Designing a minibinder against a germin-like protein

The target is a germin-like protein from Mesangiospermae: MNLPGLNTLGISLARIDFAPNGGLNPPHTHPRGTEFLVVLEGTLAVGFVTSNNDNKLFAKILYPGDVFVFPQGLIHFQINIGHQSAAALAGLSSQNPGVITIAKAIFGAKPPISDQVLAKAFQLDKSIVDQLQAKFLMNSN

The starting binder has 64 residues: DKEEEEYVIYAKQLFQFYKAFGENNPKYRKILIKAAKLLLKRVKNRKFSEEVIRIYERLLKKMQ

Predicted starting complex, target first:
Amino acid sequence: MNLPGLNTLGISLARIDFAPNGGLNPPHTHPRGTEFLVVLEGTLAVGFVTSNNDNKLFAKILYPGDVFVFPQGLIHFQINIGHQSAAALAGLSSQNPGVITIAKAIFGAKPPISDQVLAKAFQLDKSIVDQLQAKFLMNSN
Amino acid sequence: DKEEEEYVIYAKQLFQFYKAFGENNPKYRKILIKAAKLLLKRVKNRKFSEEVIRIYERLLKKMQ
Repeated sequence: MNLPGLNTLGISLARIDFAPNGGLNPPHTHPRGTEFLVVLEGTLAVGFVTSNNDNKLFAKILYPGDVFVFPQGLIHFQINIGHQSAAALAGLSSQNPGVITIAKAIFGAKPPISDQVLAKAFQLDKSIVDQLQAKFLMNSN
Repeated sequence: DKEEEEYVIYAKQLFQFYKAFGENNPKYRKILIKAAKLLLKRVKNRKFSEEVIRIYERLLKKMQ
């Protein structure tokens, strides 16, 4: 959202809606912002993963009025585990926090990352990597 | 105790969002009021101190 006069405040605010029965904000990061999230409606399962050495998952189920903070740069996600739509208010510590959706970046990069590199990195057969790349490159257009 | 301190921080954060977005935009104001009401309900249900409850009550008075 781009509002006049807010460019000098260094923060941004958005409402996020999640479809019933598994509406997903997939694993992603905000390179330039920490995210404050409060659930407005429904039930969200959320979490973030710490950096190397630990790769620890901090996860929680949130109900309306629950708050969760996603530290800048860390991979995180939210999913609606309820049968009704969910909604959250998200505030970020930057007017331009950025977003990197992990699966789209890895499998949907243009030009593509070598399937040999990804197969080695993920310990997968190259044929599985090729299938993933085909899905994400097709959908990224 | 730690959880109580977190909810004090959250109230300050909601007020910051209100000053930045809510004062001049009814859509953001409405969403922020909803968030503050939900947090007040959570604070009461968790039986946090009267000081924390009053912080959220004053926050809502300023927003409404």

All structures and binding outcomes here are computed predictions, not measurements.

1. Problem: Suppose I9E is introduced into the starting binder, our first reference. What happens to binding? Solution: Little change is predicted, and the reference stays. Position 9, on the binder's first helix, makes no lasting contact with the target as either isoleucine or glutamate, which may explain why it tolerates a charge.

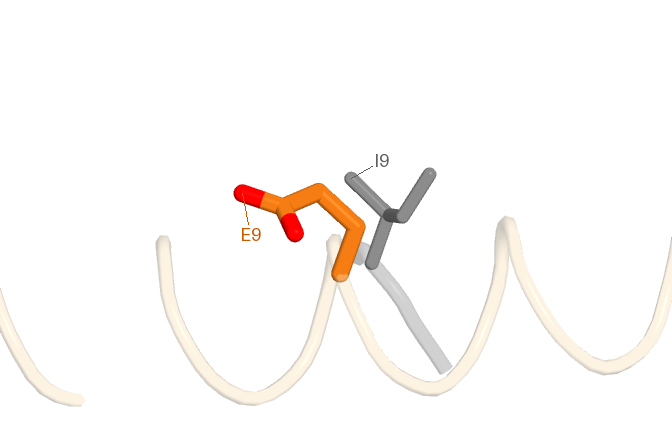
I9E, with no target residue near enough to draw; close-ups show the old side chain in gray, the new one in orange and target residues in blue. Each close-up shows one of several predicted models, with close polar atoms joined by dashes; only those that persist from model to model count as bonds in the text.

2. Problem: What is the verdict on I31D? Solution: Favorable: predicted binding is stronger, and this becomes the reference. On the binder's second helix, Ile31 rests against target Arg15 and Leu89. Asp31 keeps the Leu89 contact, adds target Leu40 and forms a salt bridge with Arg15. Giving that positive charge a negative partner probably accounts for the gain.

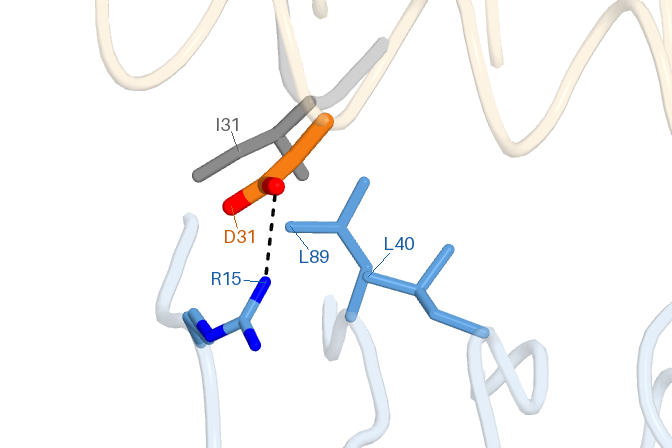
I31D with target Arg15, Leu40 and Leu89.

3. Problem: If L38F is the only difference from the reference, does binding remain the same? Solution: No, it is predicted to fall sharply. Binder Leu38, on the second helix, lies against target Leu40, Pro64 and Gly65, whereas Phe38 loses Leu40. A rigid aromatic ring seems to fit this patch less well than branched leucine, which is retained.

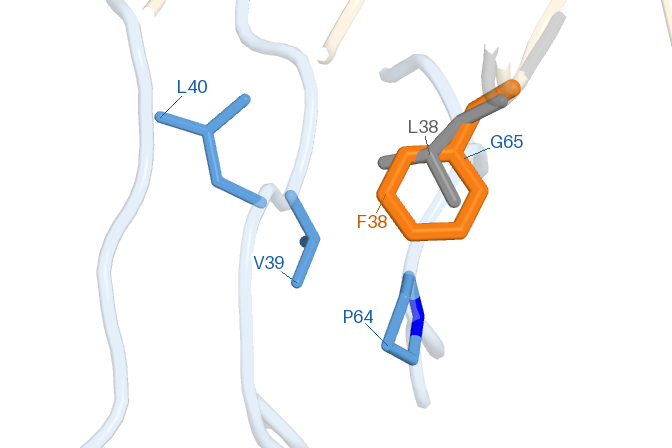
L38F with target Val39, Leu40, Pro64 and Gly65.

4. Problem: Does L14F+D31P+L39R hold the target more firmly than the reference does? Solution: No, far less firmly in the prediction, and the binder shifts. On the first helix, Phe14 trades target Phe36 for Val38, Gly65 and Val67. On the second, Arg39 pairs with target Asp66 but leaves Val67, while Pro31 loses the salt bridge to target Arg15. Proline may also strain the helix, but the three effects cannot be separated.

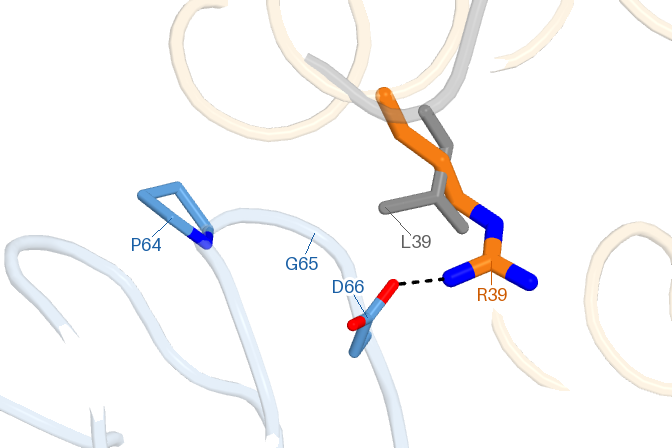
L39R with target Pro64, Gly65 and Asp66, the old binder overlaid on the new pose.

5. Problem: True or false: Y10K+F17L+D31Q binds less tightly than the reference. Solution: True, modelled binding is much weaker, and the binder sits differently. Lys10 keeps target Phe36 but exchanges Val67 for Val69. Leu17 keeps target Leu13 but moves from Ile11 and Gly91 to Phe36 and Leu89. Neutral Gln31 gives up the bridge to target Arg15. The missing charge and the loss of two first-helix rings could both contribute.

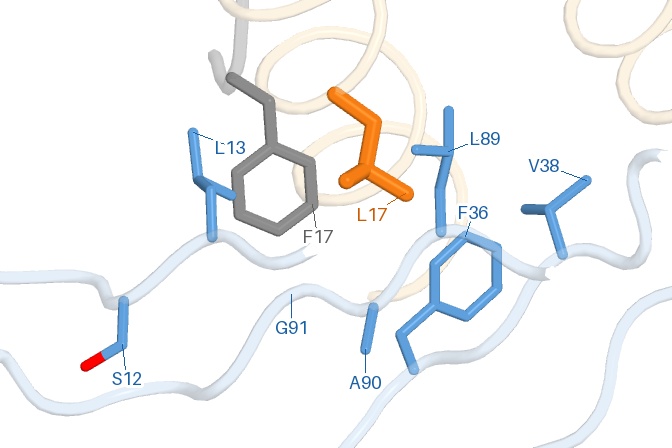
F17L with nearby target residues, including Leu13, Phe36, Leu89 and Gly91.

6. Problem: Suppose I9E is introduced again, now alongside Asp31. What happens to binding? Solution: Hardly any change is expected, so the reference stands. Binder position 9 again has no stable partner on the target, before or after. Binder Phe21 loses touch with target Leu6, apparently at little cost.

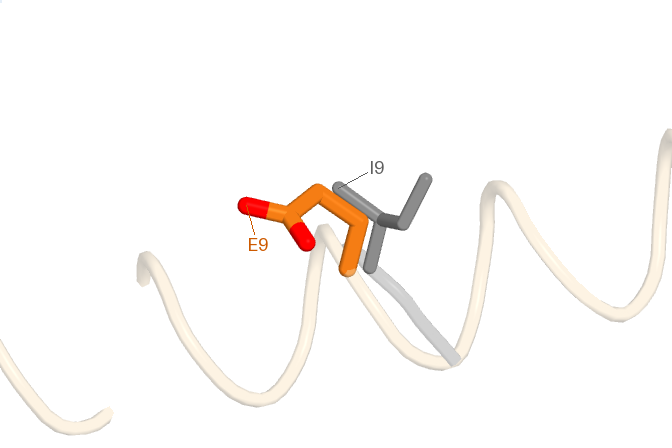
I9E, with no target residue close enough to show.

7. Problem: What is the verdict on I9E+F17Q+A20K? Solution: Favorable: computed binding improves, and all three substitutions enter the reference. Where first-helix Ala20 touches only target Ile11, Lys20 also reaches Asn7 and Leu9 and hydrogen-bonds to the backbone of Leu9 and Ile11. Gln17 keeps only target Leu13 among its predecessor's partners, and Glu9 stays unengaged. A long donor side chain plausibly suits the exposed backbone of this target loop, though A20K is not tested alone.

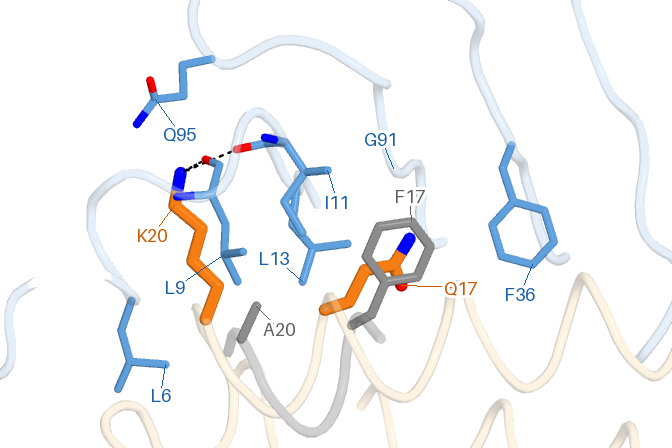
F17Q+A20K with target residues including Leu9, Ile11 and Leu13.

8. Problem: If L14I+K19M+R42H is the only difference from the reference, does binding remain the same? Solution: No, predicted binding drops steeply. In the reference, binder Leu14 touches target Phe36, binder Lys19 touches target Leu6, and second-helix Arg42 bonds to target Asp66 and the Pro64 backbone. Shorter, mostly neutral histidine may be unable to keep the Asp66 salt bridge, but the variant cannot be placed reliably on the target, so its contacts are unknown.

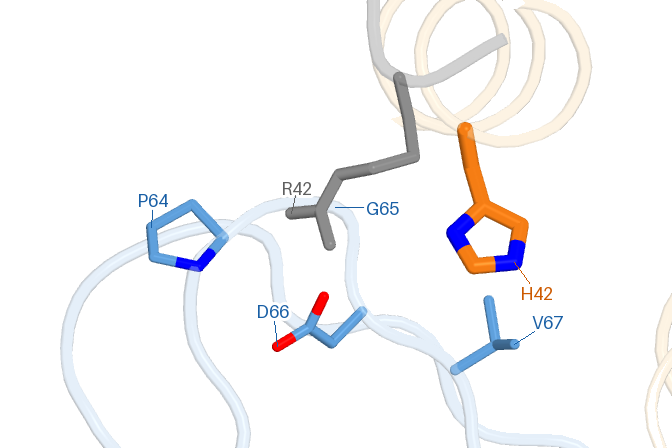
R42H with target Pro64, Gly65, Asp66 and Val67.

9. Problem: Does F21A leave the target more firmly bound than the reference does? Solution: No, the expected hold is much weaker. Phe21, on the binder's first helix, covers target Ile11, Ser12 and Leu13, while Ala21 reaches only Leu13. Binder Lys20 also loses its hydrogen bond to Ile11, and binder Leu32 its contact with Leu13. The ring therefore appears both to cover the target and to support neighboring contacts.

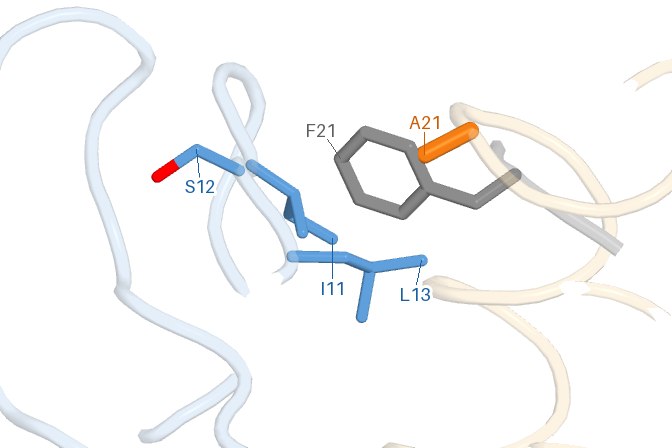
F21A with target Ile11, Ser12 and Leu13.

10. Problem: True or false: R42K binds less tightly than the reference. Solution: False; predicted binding is roughly equal, and the reference is unchanged. Binder Lys42 loses arginine's hydrogen bond to the target's Pro64 backbone, but lies against Gly65 and Asp66 and preserves the Asp66 salt bridge. This suggests that the positive charge matters more than the hydrogen bond.

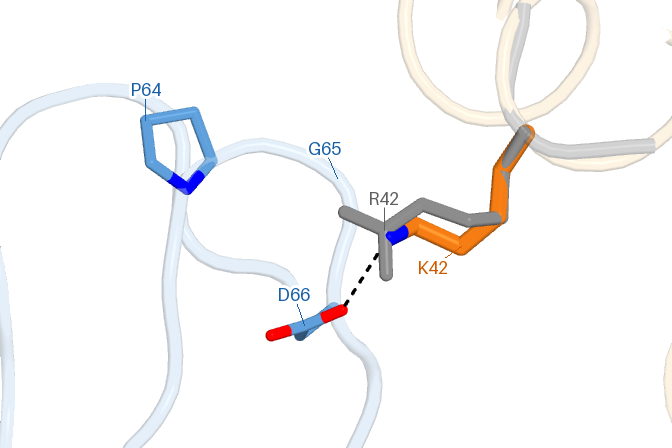
R42K with target Pro64, Gly65 and Asp66.

11. Problem: Suppose Q16N is introduced. What happens to binding? Solution: It is predicted to stay about level, so the substitution is not kept. First-helix Gln16 only grazes target Leu9 and Ile11, and the shorter Asn16 settles against Leu9. Either amide seems acceptable at this edge of the interface.

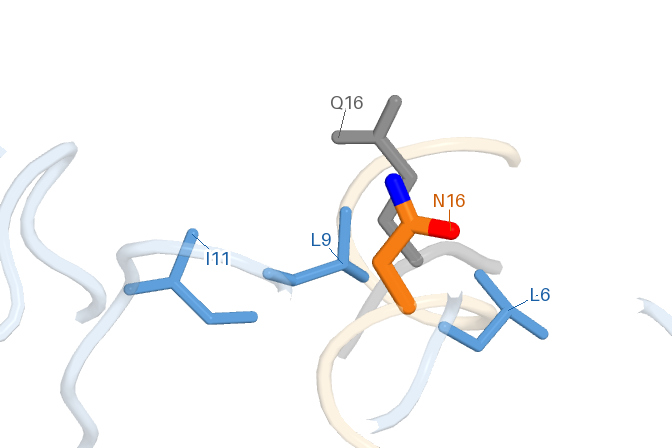
Q16N with target Leu6, Leu9 and Ile11.

12. Problem: What is the verdict on L39I+R42K? Solution: Favorable: modelled binding strengthens, and the pair joins the reference. Binder Ile39 keeps target Val67 and adds Val38, while Lys42 maintains the bridge to target Asp66. Elsewhere, binder Gln17 gains a hydrogen bond to the target's Ser12 backbone. Since R42K alone changes little, the gain probably comes from isoleucine's fit against the two valines, by itself or in concert with the lysine.

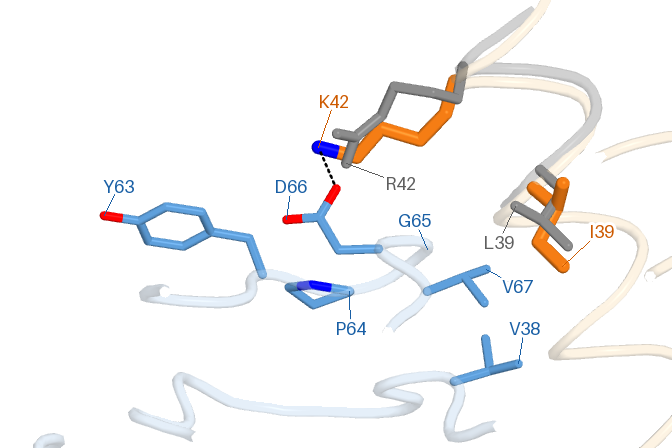
L39I+R42K with target residues including Val38, Gly65, Asp66 and Val67.

13. Problem: If Q16D+D31Y is the only difference from the reference, does binding remain the same? Solution: No, a large decrease is predicted. Binder Asp16 loses contact with target Leu9. Tyr31 leans on target Arg15 and Leu89, but without the salt bridge or the Leu40 contact. That fits a preference for negative charge at binder position 31, although either substitution could be responsible.

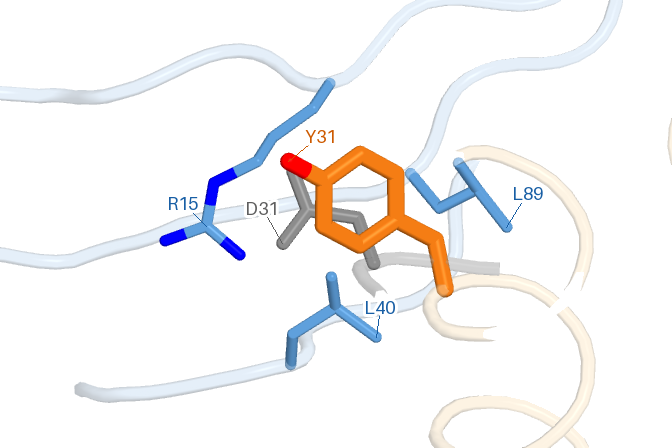
D31Y with target Arg15, Leu40 and Leu89.

14. Problem: Does F21Y+L38Y grip the target more firmly than the reference does? Solution: No, far less firmly, by prediction. Binder Tyr21 still touches target Ser12 and Leu13, but meets Ile11 through a backbone hydrogen bond in place of packing. Tyr38 retains target Leu40 and Pro64. Elsewhere, binder Tyr10, Leu14 and Ala35 lose target Val69, Phe36 and Val38, respectively, so the added bulk may disturb how both helices sit.

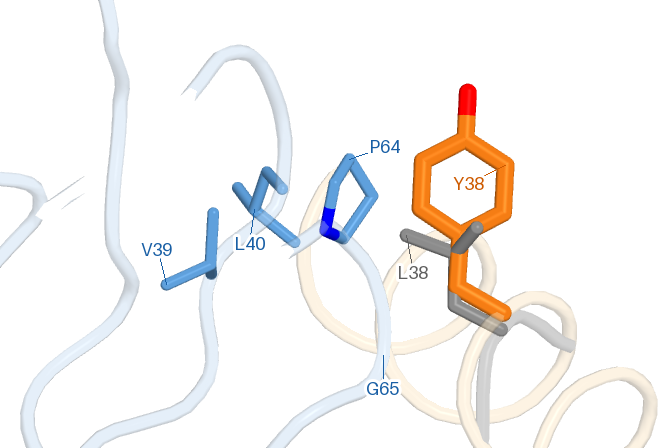
L38Y with target Val39, Leu40, Pro64 and Gly65.

15. Problem: True or false: Q17T+F21W binds less tightly than the reference. Solution: True, computed binding is weaker. The shorter binder Thr17 loses the hydrogen bond to target Ser12. Trp21 gains one to the target's Ile11 backbone, but binder Lys20 loses its bonds to both Leu9 and Ile11 in that loop. One new bond apparently fails to repay three, though the share of each substitution is unclear.

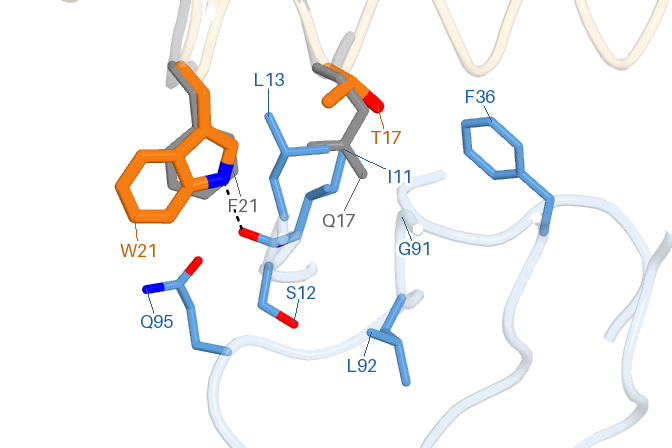
Q17T+F21W with target residues including Ile11, Ser12 and Leu13.

16. Problem: Suppose Q17H+K20Q+I39S is introduced. What happens to binding? Solution: It is expected to weaken greatly. Binder His17 adds a contact with target Gly91 but loses the Ser12 bond, and Gln20 lacks lysine's hydrogen bonds to target Leu9, Ile11 and Gln95. Small, polar Ser39 bonds to the target's Gly65 backbone but leaves Val38 and Val67. Both the looser hold on the loop and the lost hydrophobic packing may matter.

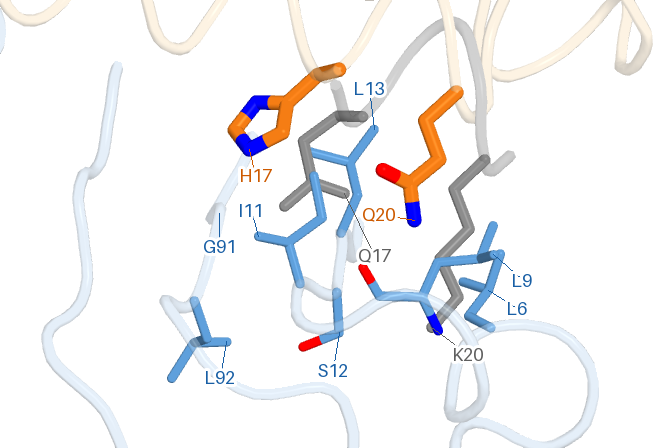
Q17H+K20Q with target residues including Leu9, Ile11, Ser12 and Gly91.

17. Problem: What is the verdict on K19L+I39M? Solution: Unfavorable: predicted binding is weaker. Binder position 19 has no persistent target contact before or after, and Met39 keeps target Val38 and Val67 while adding Gly65. Binder Arg46 gains a salt bridge to target Asp66, but binder Leu14 loses target Phe36 and binder Lys20 its bond to target Leu9. Longer methionine may nudge the helices, but these mixed changes give no clear explanation.

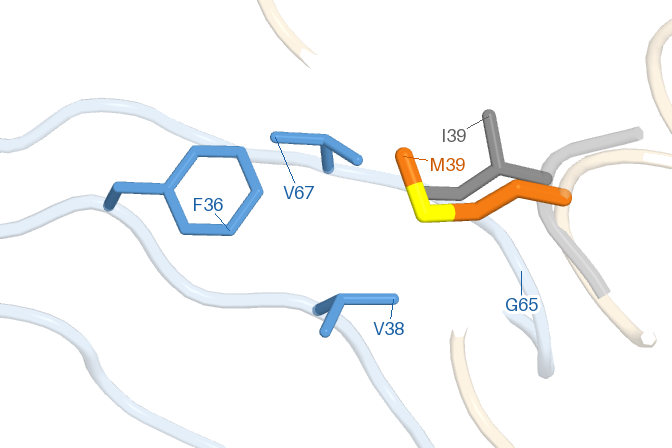
I39M with target Phe36, Val38, Gly65 and Val67.

The best design overall is the reference from trial 12, carrying I9E+F17Q+A20K+I31D+L39I+R42K. It is predicted to bind far better than the starting binder, and its interface is modelled with confidence.

Its sequence is: DKEEEEYVEYAKQLFQQYKKFGENNPKYRKDLIKAAKLILKKVKNRKFSEEVIRIYERLLKKMQ

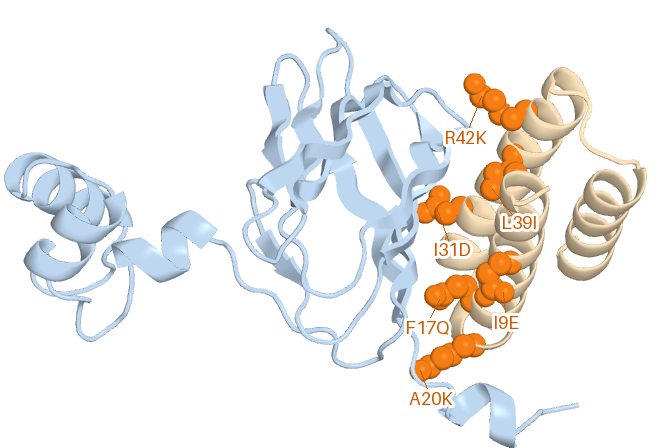
The whole final complex, with the target in pale blue, the binder in pale orange and side chains that differ from the start as orange spheres.

The predictions favor a binder that covers the hydrophobic face of the target's strands and pairs with the charges around it. On the second helix, that means aspartate at 31 for target Arg15, lysine at 34 for target Glu41 (a contact no trial tests), and lysine or arginine at 42 for target Asp66. Branched hydrophobic side chains suit the space between: leucine at 38 against target Leu40 and Pro64, and isoleucine at 39 against target Val38 and Val67.

On the first helix, the predictions favor phenylalanine at 21 over target Ile11, Ser12 and Leu13, with the long hydrogen-bonding side chains of Gln17 and Lys20 reaching the target backbone at Leu9, Ile11 and Ser12. Binder Tyr10 and Leu14 add hydrophobic contact, while position 9 tolerates glutamate and position 16 asparagine.

The clearest things to avoid are alanine at binder position 21 and an aromatic ring at 38. On the less direct evidence of combined substitutions, the predictions also disfavor removing the charge at 20, 31 or 42, enlarging the ring at 21, and placing a polar or longer side chain at 39.